The target is GH02741p1, from Endopterygota.

Target sequence: MSDTRKDPCKPNACRIQACLTKNHYQEDKCLDVLEAMRQCCLKWHKESLCCSGIDLEKTYLPDASKEKNATGKSNK

Starting nanobody, numbered sequentially along the chain: EVQLVESGGGLVQPGRSLTLSCAASGFISGFLLIGWYRQAPGKQRELVAAIIFNSTHYADSVKGRFTISRDNAKNSIYLQMNSLRPEDTALYYCAAFSTRELKMYWGQGTQVTVSS

Predicted complex (target, then binder):
Amino acid sequence: MSDTRKDPCKPNACRIQACLTKNHYQEDKCLDVLEAMRQCCLKWHKESLCCSGIDLEKTYLPDASKEKNATGKSNK
Amino acid sequence: EVQLVESGGGLVQPGRSLTLSCAASGFISGFLLIGWYRQAPGKQRELVAAIIFNSTHYADSVKGRFTISRDNAKNSIYLQMNSLRPEDTALYYCAAFSTRELKMYWGQGTQVTVSS
């Protein structure tokens, strides 16, 4: 019944819209879903029309290794 | 760059119909999301209707009364609003989201007022 293969990256596109709405259209709060879309497009860009505007060479996520330390507490 | 210009807003009586138009000065048919949002005084901006690739989405409060459509030849988006209610009163914005630029484009808004 489900036409799940018509555009293999459409579910990721829907998640981006949902994230934007949830986060008041603050694009920088939706970088994880944008990166998931990019990963989908790395695989499916030849078949998915949703991928036509995705830059496959640039990650949307900040470098996670540079963000390893969370805000620290004072000395203890 | 994309610019979005809304038109068709105005003052109408409850139960009447109104059609909003949004003309884009740039190619928008490849954008991830193209749609209509609204903001009533004292409220958060909310989605009214959007086209996400091949799917349409509507807010529950407008389902069955509003219809979004587009005309790719005119690079335009429309919102047909039927059976208007006072609670539909808001500033209506045309919007488009570019994943390449990581940018949400907004029009200036067109006021819709539903009042006796």
């Amino acid at each position: 019944m489900s036409d799940t293969r018509k555009d293999p990256c459409k579910p990721n596109a829907c998640r981006i819209q949902a994230c934007l709405t949830k986060n008041h259209y603050q694009e920088d709060k939706c970088l994880d879903v944008l990166e998931a879309m990019r990963q989908c497009c790395l695989k499916w860009h030849k078949e998915s029309l949703c991928c036509s505007g995705i830059d496959l060479e640039k990650t949307y996520l900040p470098d996670a290794s540079k963000e390893k330390n969370a805000t620290g507490k004072s000395n203890k | 760059e994309v610019q979005l210009v809304e038109s068709g807003g105005g003052l109408v009586q409850p139960g009447r119909s109104l059609t909003l138009s949004c003309a884009a000065s740039g190619f928008i048919s490849g954008f991830l999301l193209i749609g209509w949002y609204r903001q009533a005084p004292g409220k958060q901006r909310e989605l009214v209707a959007a086209i996400i690739f091949n799917s349409t989405h509507y807010a529950d409060s407008v389902k069955g009364r509003f219809t979004i459509s587009r005309d790719n030849a005119k690079n335009s988006i429309y919102l047909q609003m039927n059976s208007l209610r006072p609670e539909d009163t808001a500033l209506y914005y045309c919007a488009a989201f570019s994943t390449r630029e990581l940018k949400m484009y907004w029009g200036q808004g067109t006021q819709v007022t539903v009042s006796s």

The structures and binding outcomes here are predictions, with no experimental measurements behind them.

## Mutant 1: L32G+L33M

Honestly, the L32G+L33M mutant looks like a wash in the prediction. In the binder's CDR1, one leucine loses its side chain and its neighbour becomes a flexible methionine. Neither the start nor the mutant is placed reliably on the target, so contacts cannot explain the tie. The start remains the best design so far.

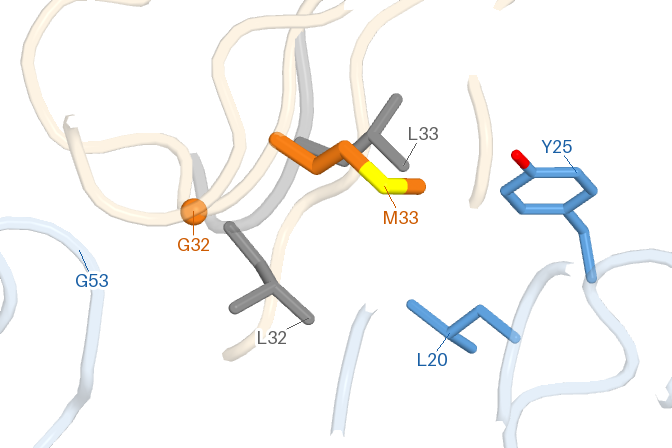
L32G+L33M with target Leu20, Tyr25 and Gly53, the old binder laid onto the new pose (old side chains gray, new ones orange, target residues blue). In every panel, a dashed line is a polar contact in that particular model; the description keeps to bonds found in a majority of the models.

## Mutant 2: F53R

Engineered into the best design so far, F53R loosens predicted binding. An aromatic ring in CDR2 gives way to a long, positively charged side chain. With the binding geometry uncertain, the cause is unclear, and the swap is dropped.

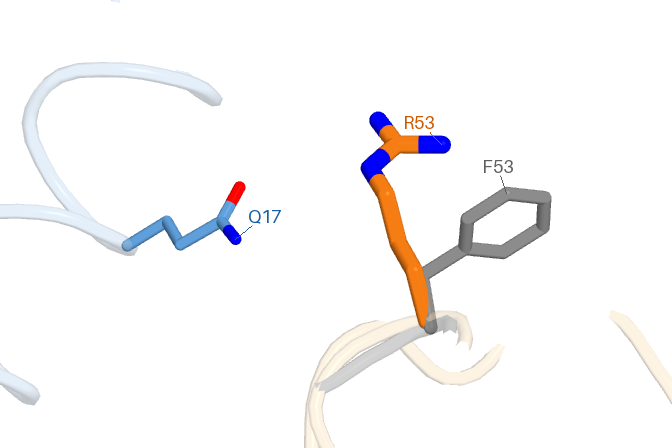
F53R with target Gln17, the old binder laid onto the new pose.

## Mutant 3: L32F+I52T

Consider L32F+I52T, which worsens modelled binding. CDR1 gains a bulky ring, while a hydrophobic CDR2 residue becomes smaller and more polar. Either swap could be responsible, and neither is kept.

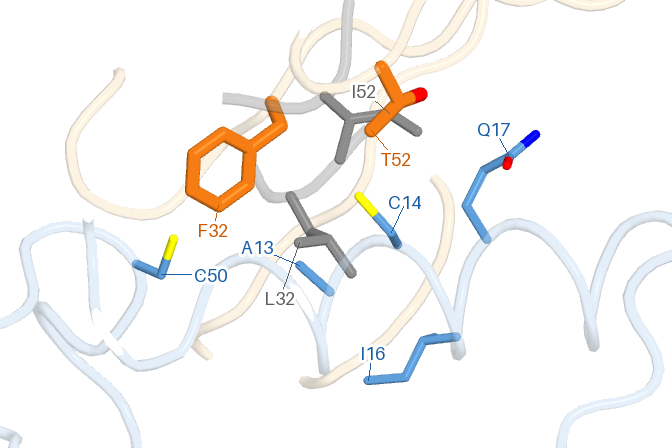
L32F+I52T with target Ala13, Cys14, Ile16, Gln17 and Cys50.

## Mutant 4: T99L+L102M

T99L+L102M is expected to leave binding about as it is. In CDR3, the first swap trades a hydroxyl for hydrocarbon bulk, and the second replaces a branched side chain with an unbranched one. No dependable contacts emerge, and the start stays.

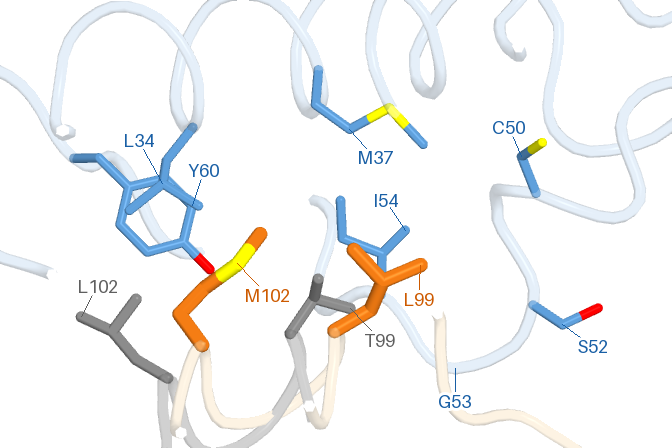
T99L+L102M with target Leu34, Met37, Ile54 and Tyr60.

## Mutant 5: L32V

In this model, L32V appears to leave the binder no better or worse at binding the target. Valine shortens the CDR1 side chain but keeps it hydrophobic. The swap is set aside, though a tie between two uncertain complexes says little about whether the position matters.

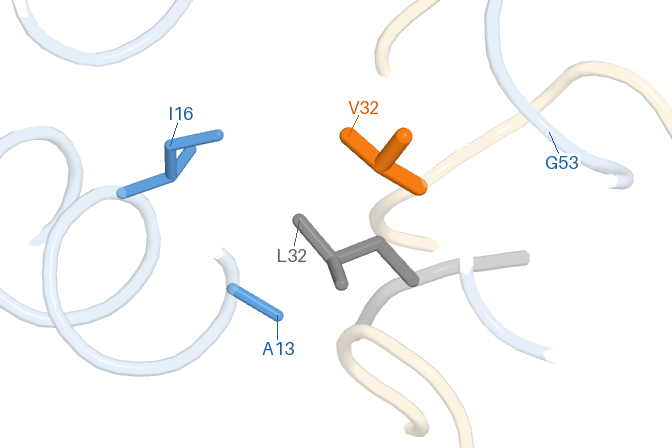
L32V with target Ala13, Ile16 and Gly53.

## Mutant 6: R100Q

With R100Q included, the binder is predicted to track the best design so far closely. Glutamine removes a positive charge from CDR3 but can still form hydrogen bonds. Neither residue can be assigned a target partner here, and arginine stays.

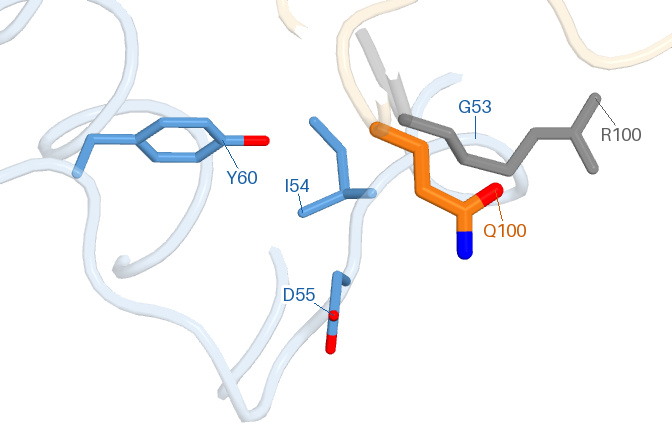
R100Q with target Gly53, Ile54, Asp55 and Tyr60.

## Mutant 7: T99L

The T99L mutant looks, honestly, like a draw in computed binding. This separates one CDR3 swap from mutant 4: with or without L102M, extra hydrophobic bulk here fails to settle the binder on the target. Threonine is retained.

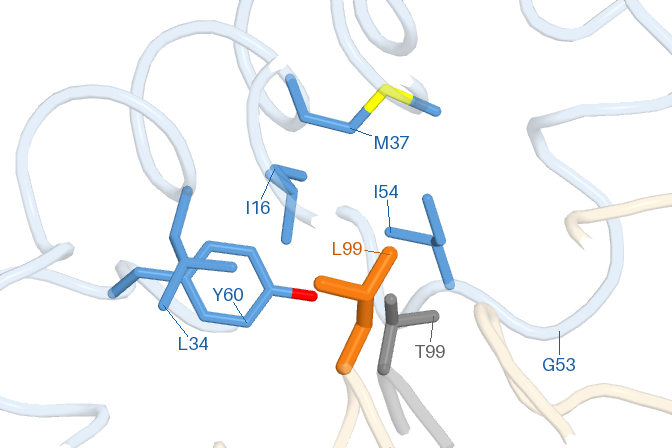
T99L with target Ile16, Leu34, Met37, Ile54 and Tyr60.

## Mutant 8: L32K

Built into the best design so far, L32K weakens predicted binding and is discarded. Since valine is tolerated at this CDR1 position, lysine's charge or length may be the problem. The modelled complex is too uncertain to confirm either idea.

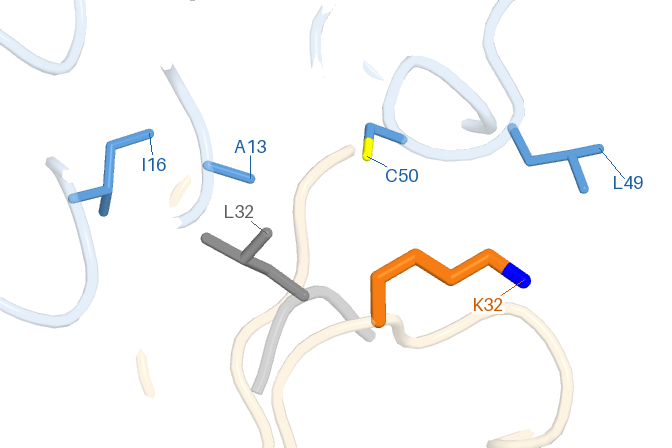
L32K with target Ala13, Ile16, Leu49 and Cys50.

## Mutant 9: F97W

Take F97W, which worsens computed binding. Tryptophan keeps this CDR3 position aromatic, but its larger double ring may be harder to accommodate. No trustworthy contacts are available to test that inference, and phenylalanine stays.

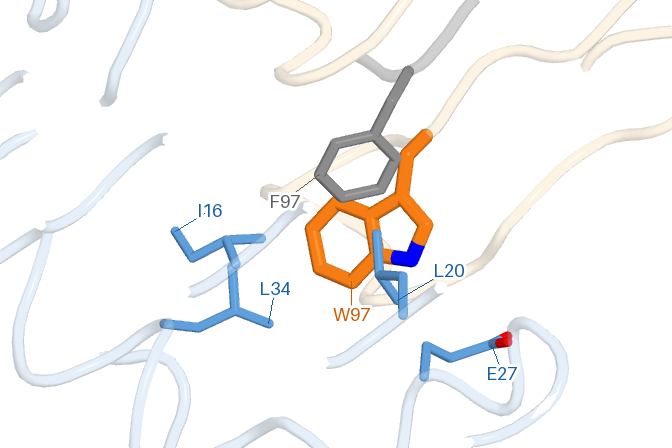
F97W with target Ile16, Leu20, Glu27 and Leu34.

## Mutant 10: F53G+N54G

F53G+N54G is expected to improve binding greatly. With both CDR2 side chains gone, the binder now takes a well-defined position on the target. The glycines themselves make little contact: binder Gly53 grazes target Asp7, Leu49 and Cys50, and binder Gly54 just reaches that same leucine.

The gain therefore probably comes from removing an obstruction, or from the backbone shapes that glycine permits, letting the rest of the binder seat itself. Neither swap can be credited alone. This mutant becomes the best design so far.

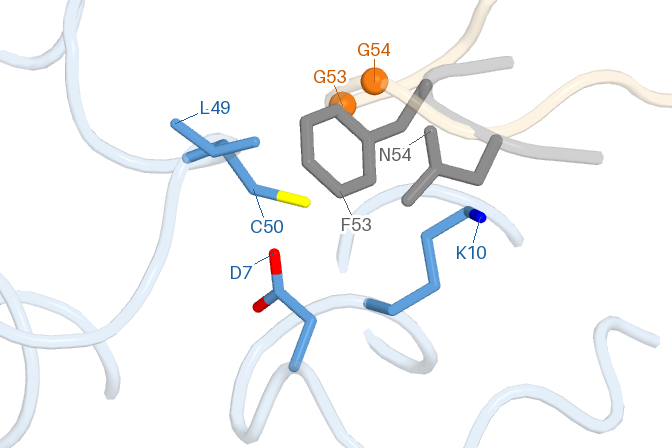
F53G+N54G with target Asp7, Lys10, Leu49 and Cys50.

## Mutant 11: L33H

In this model, L33H appears to leave the binder far worse at binding the target. Leu33 in CDR1 rests against target Gln17, whereas the histidine mutant has no reliable placement. Glutamine has a hydrocarbon stem beneath its polar tip, which may suit an aliphatic neighbour better than a polar ring. The swap is dropped.

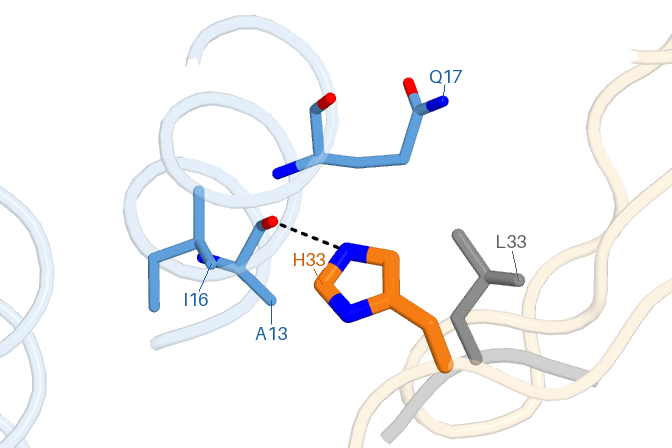
L33H with target Ala13, Ile16 and Gln17.

## Mutant 12: L102V

With L102V included, the binder is predicted to outbind the best design so far. Leu102 in CDR3 lies against target Glu27, Leu31 and Leu34. Valine keeps Glu27 and Leu34, gives up Leu31 and picks up target Tyr60. The shorter hydrophobic side chain may let the loop fit more snugly beside that ring. L102V is carried forward with the glycines.

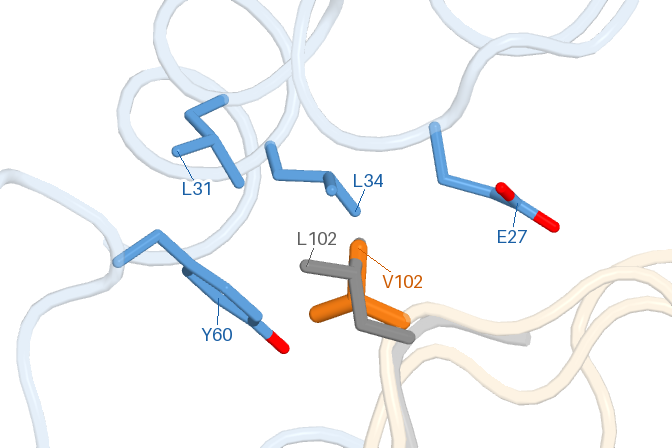
L102V with target Glu27, Leu31, Leu34 and Tyr60.

## Mutant 13: K103F

Honestly, the K103F mutant looks like a long step backward in the prediction. Lys103 in CDR3 only brushes target Glu27, yet with phenylalanine the complex is no longer well defined. So light a contact hardly explains the loss. Lysine may offer longer-range attraction to the glutamate, or the ring may disturb the loop. Lysine stays.

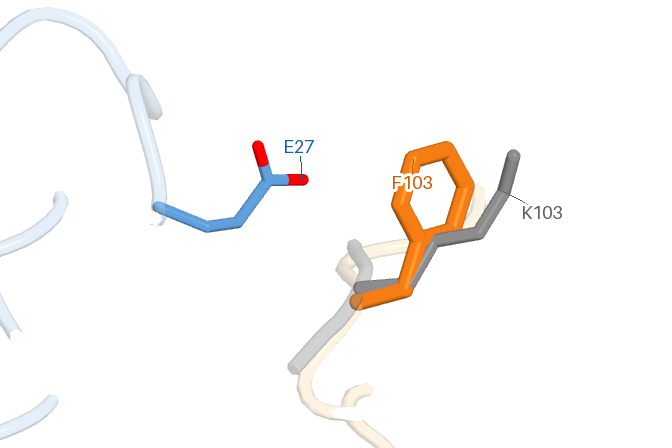
K103F with target Glu27, the mutant laid onto the earlier design's pose.

## Mutant 14: V102R+K103N

Engineered into the best design so far, V102R+K103N sharply loosens predicted binding. Binder Val102 sits against target Glu27, Leu34 and Tyr60, with binder Lys103 skimming that glutamate, but the mutant cannot be placed with confidence. Arginine may be too long and polar for valine's niche, and losing lysine may hurt, as mutant 13 suggests. The effects cannot be separated, and both swaps are discarded.

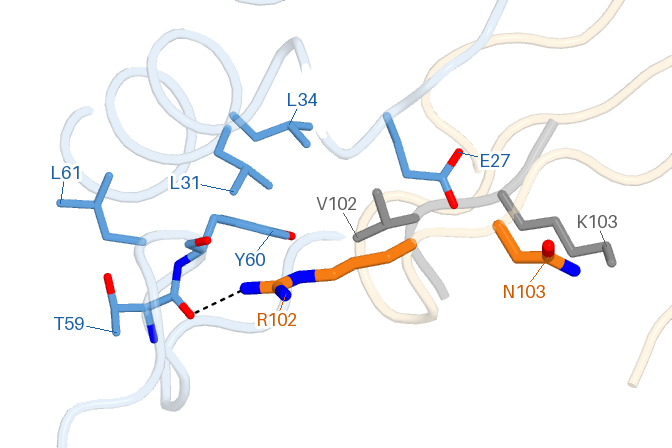
V102R+K103N with target Glu27, Leu31, Leu34 and Tyr60.

## Mutant 15: F97L

Consider F97L, which makes modelled binding much worse. Phe97 in CDR3 spans a hydrophobic patch of target Ile16, Leu20 and Leu34, all in helices, while leucine reaches only Leu20. Elsewhere, binder Leu32 loses target Ala13, and binder Ser55 loses its hydrogen bond to target Lys10. New packing between framework Arg45 and target Tyr25 evidently does not compensate.

Given that tryptophan also falls short in the starting design, the patch seems to favor phenylalanine's particular size and shape. Phe97 is retained.

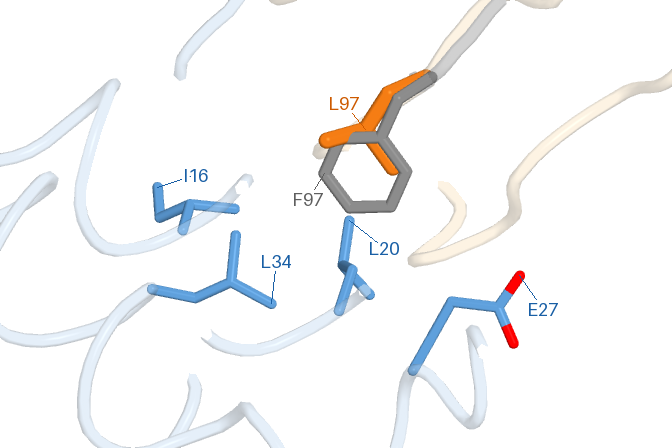
F97L with target Ile16, Leu20, Glu27 and Leu34.

## Mutant 16: L33I

L33I is expected to improve binding. Isoleucine presses against target Gln17 just as leucine does, but next door, binder Leu32 gains contact with target Met37. Branching closer to the backbone may nudge CDR1 so that this neighbour fits better. The swap joins the best design so far.

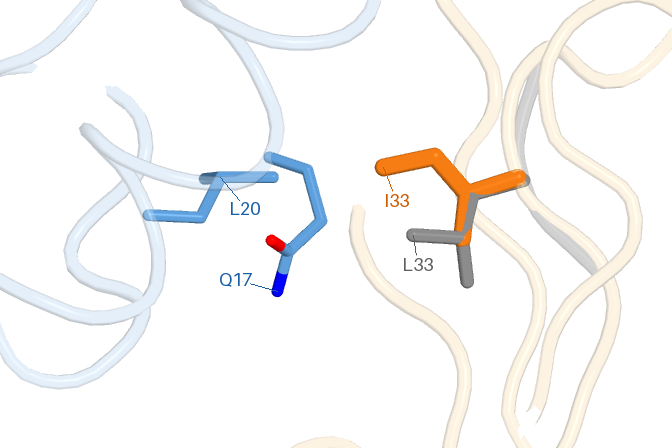
L33I with target Gln17 and Leu20.

## Mutant 17: L32M

In this model, L32M appears to leave the binder much worse at binding the target. Leu32 in CDR1 nestles among target Ala13, Ile16, Met37 and Cys50. Methionine keeps the others but loses Cys50, a modest change for so large a drop. Its flexible, unbranched chain may fill the site less well. The earlier ties with valine and glycine arise in binders with no settled position, which may have little fit to lose. Leucine stays.

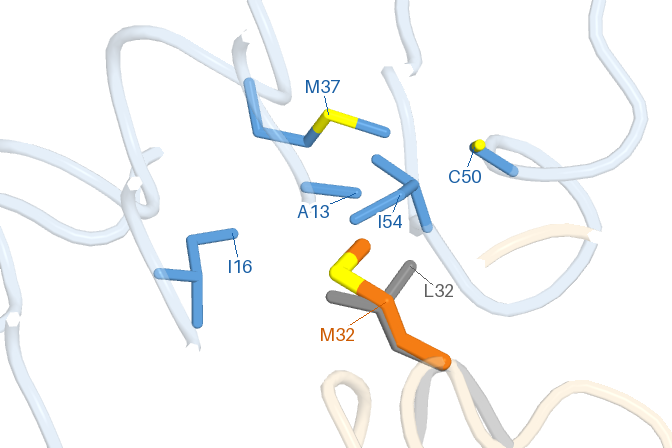
L32M with target Ala13, Ile16, Met37, Cys50 and Ile54.

## What this target wants

The best design overall carries L33I+F53G+N54G+L102V and is predicted to bind far better than the start, through a confidently modelled interface.

Final sequence: EVQLVESGGGLVQPGRSLTLSCAASGFISGFLIIGWYRQAPGKQRELVAAIIGGSTHYADSVKGRFTISRDNAKNSIYLQMNSLRPEDTALYYCAAFSTREVKMYWGQGTQVTVSS

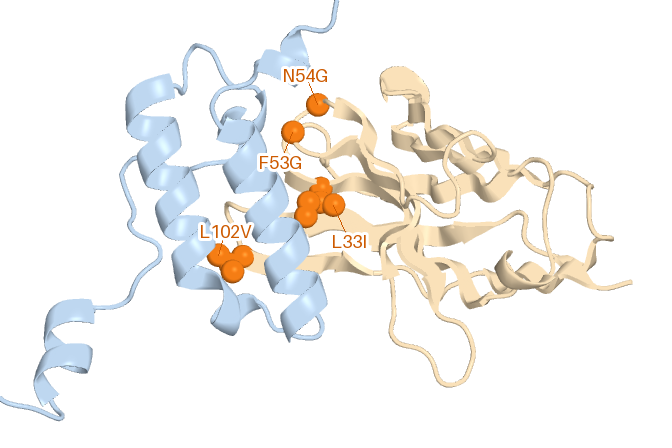
The whole final complex, target pale blue and binder pale orange, with side chains that differ from the start as orange spheres.

The predictions favor closely fitted hydrophobic side chains against the target's helices. On the binder, that means phenylalanine at 97 for target Ile16, Leu20 and Leu34, and leucine at 32 for target Ala13, Ile16, Met37 and Cys50. Side chains that branch near the backbone do best at binder positions 33 and 102: isoleucine against target Gln17, and valine against target Glu27, Leu34 and Tyr60. In CDR2, the predictions favor paired glycines at 53 and 54.

Polar contacts complete the modelled interface, although these mutants do not establish their individual worth. Binder Arg100 forms a salt bridge with target Asp55, while binder Ser55 hydrogen bonds to target Lys10, binder Thr99 to target Gly53 and Tyr60, and binder Met104 to target Glu27. Framework Tyr37, Gln44 and Arg45 add hydrogen bonds to target Gln17, His24 and Tyr25, respectively.

The predictions argue against charged or polar residues at the hydrophobic positions, and against replacing binder Lys103 merely because its contact is light. They also disfavor even the conservative-looking F97L and L32M, which suggests that this target asks for shape as well as hydrophobicity.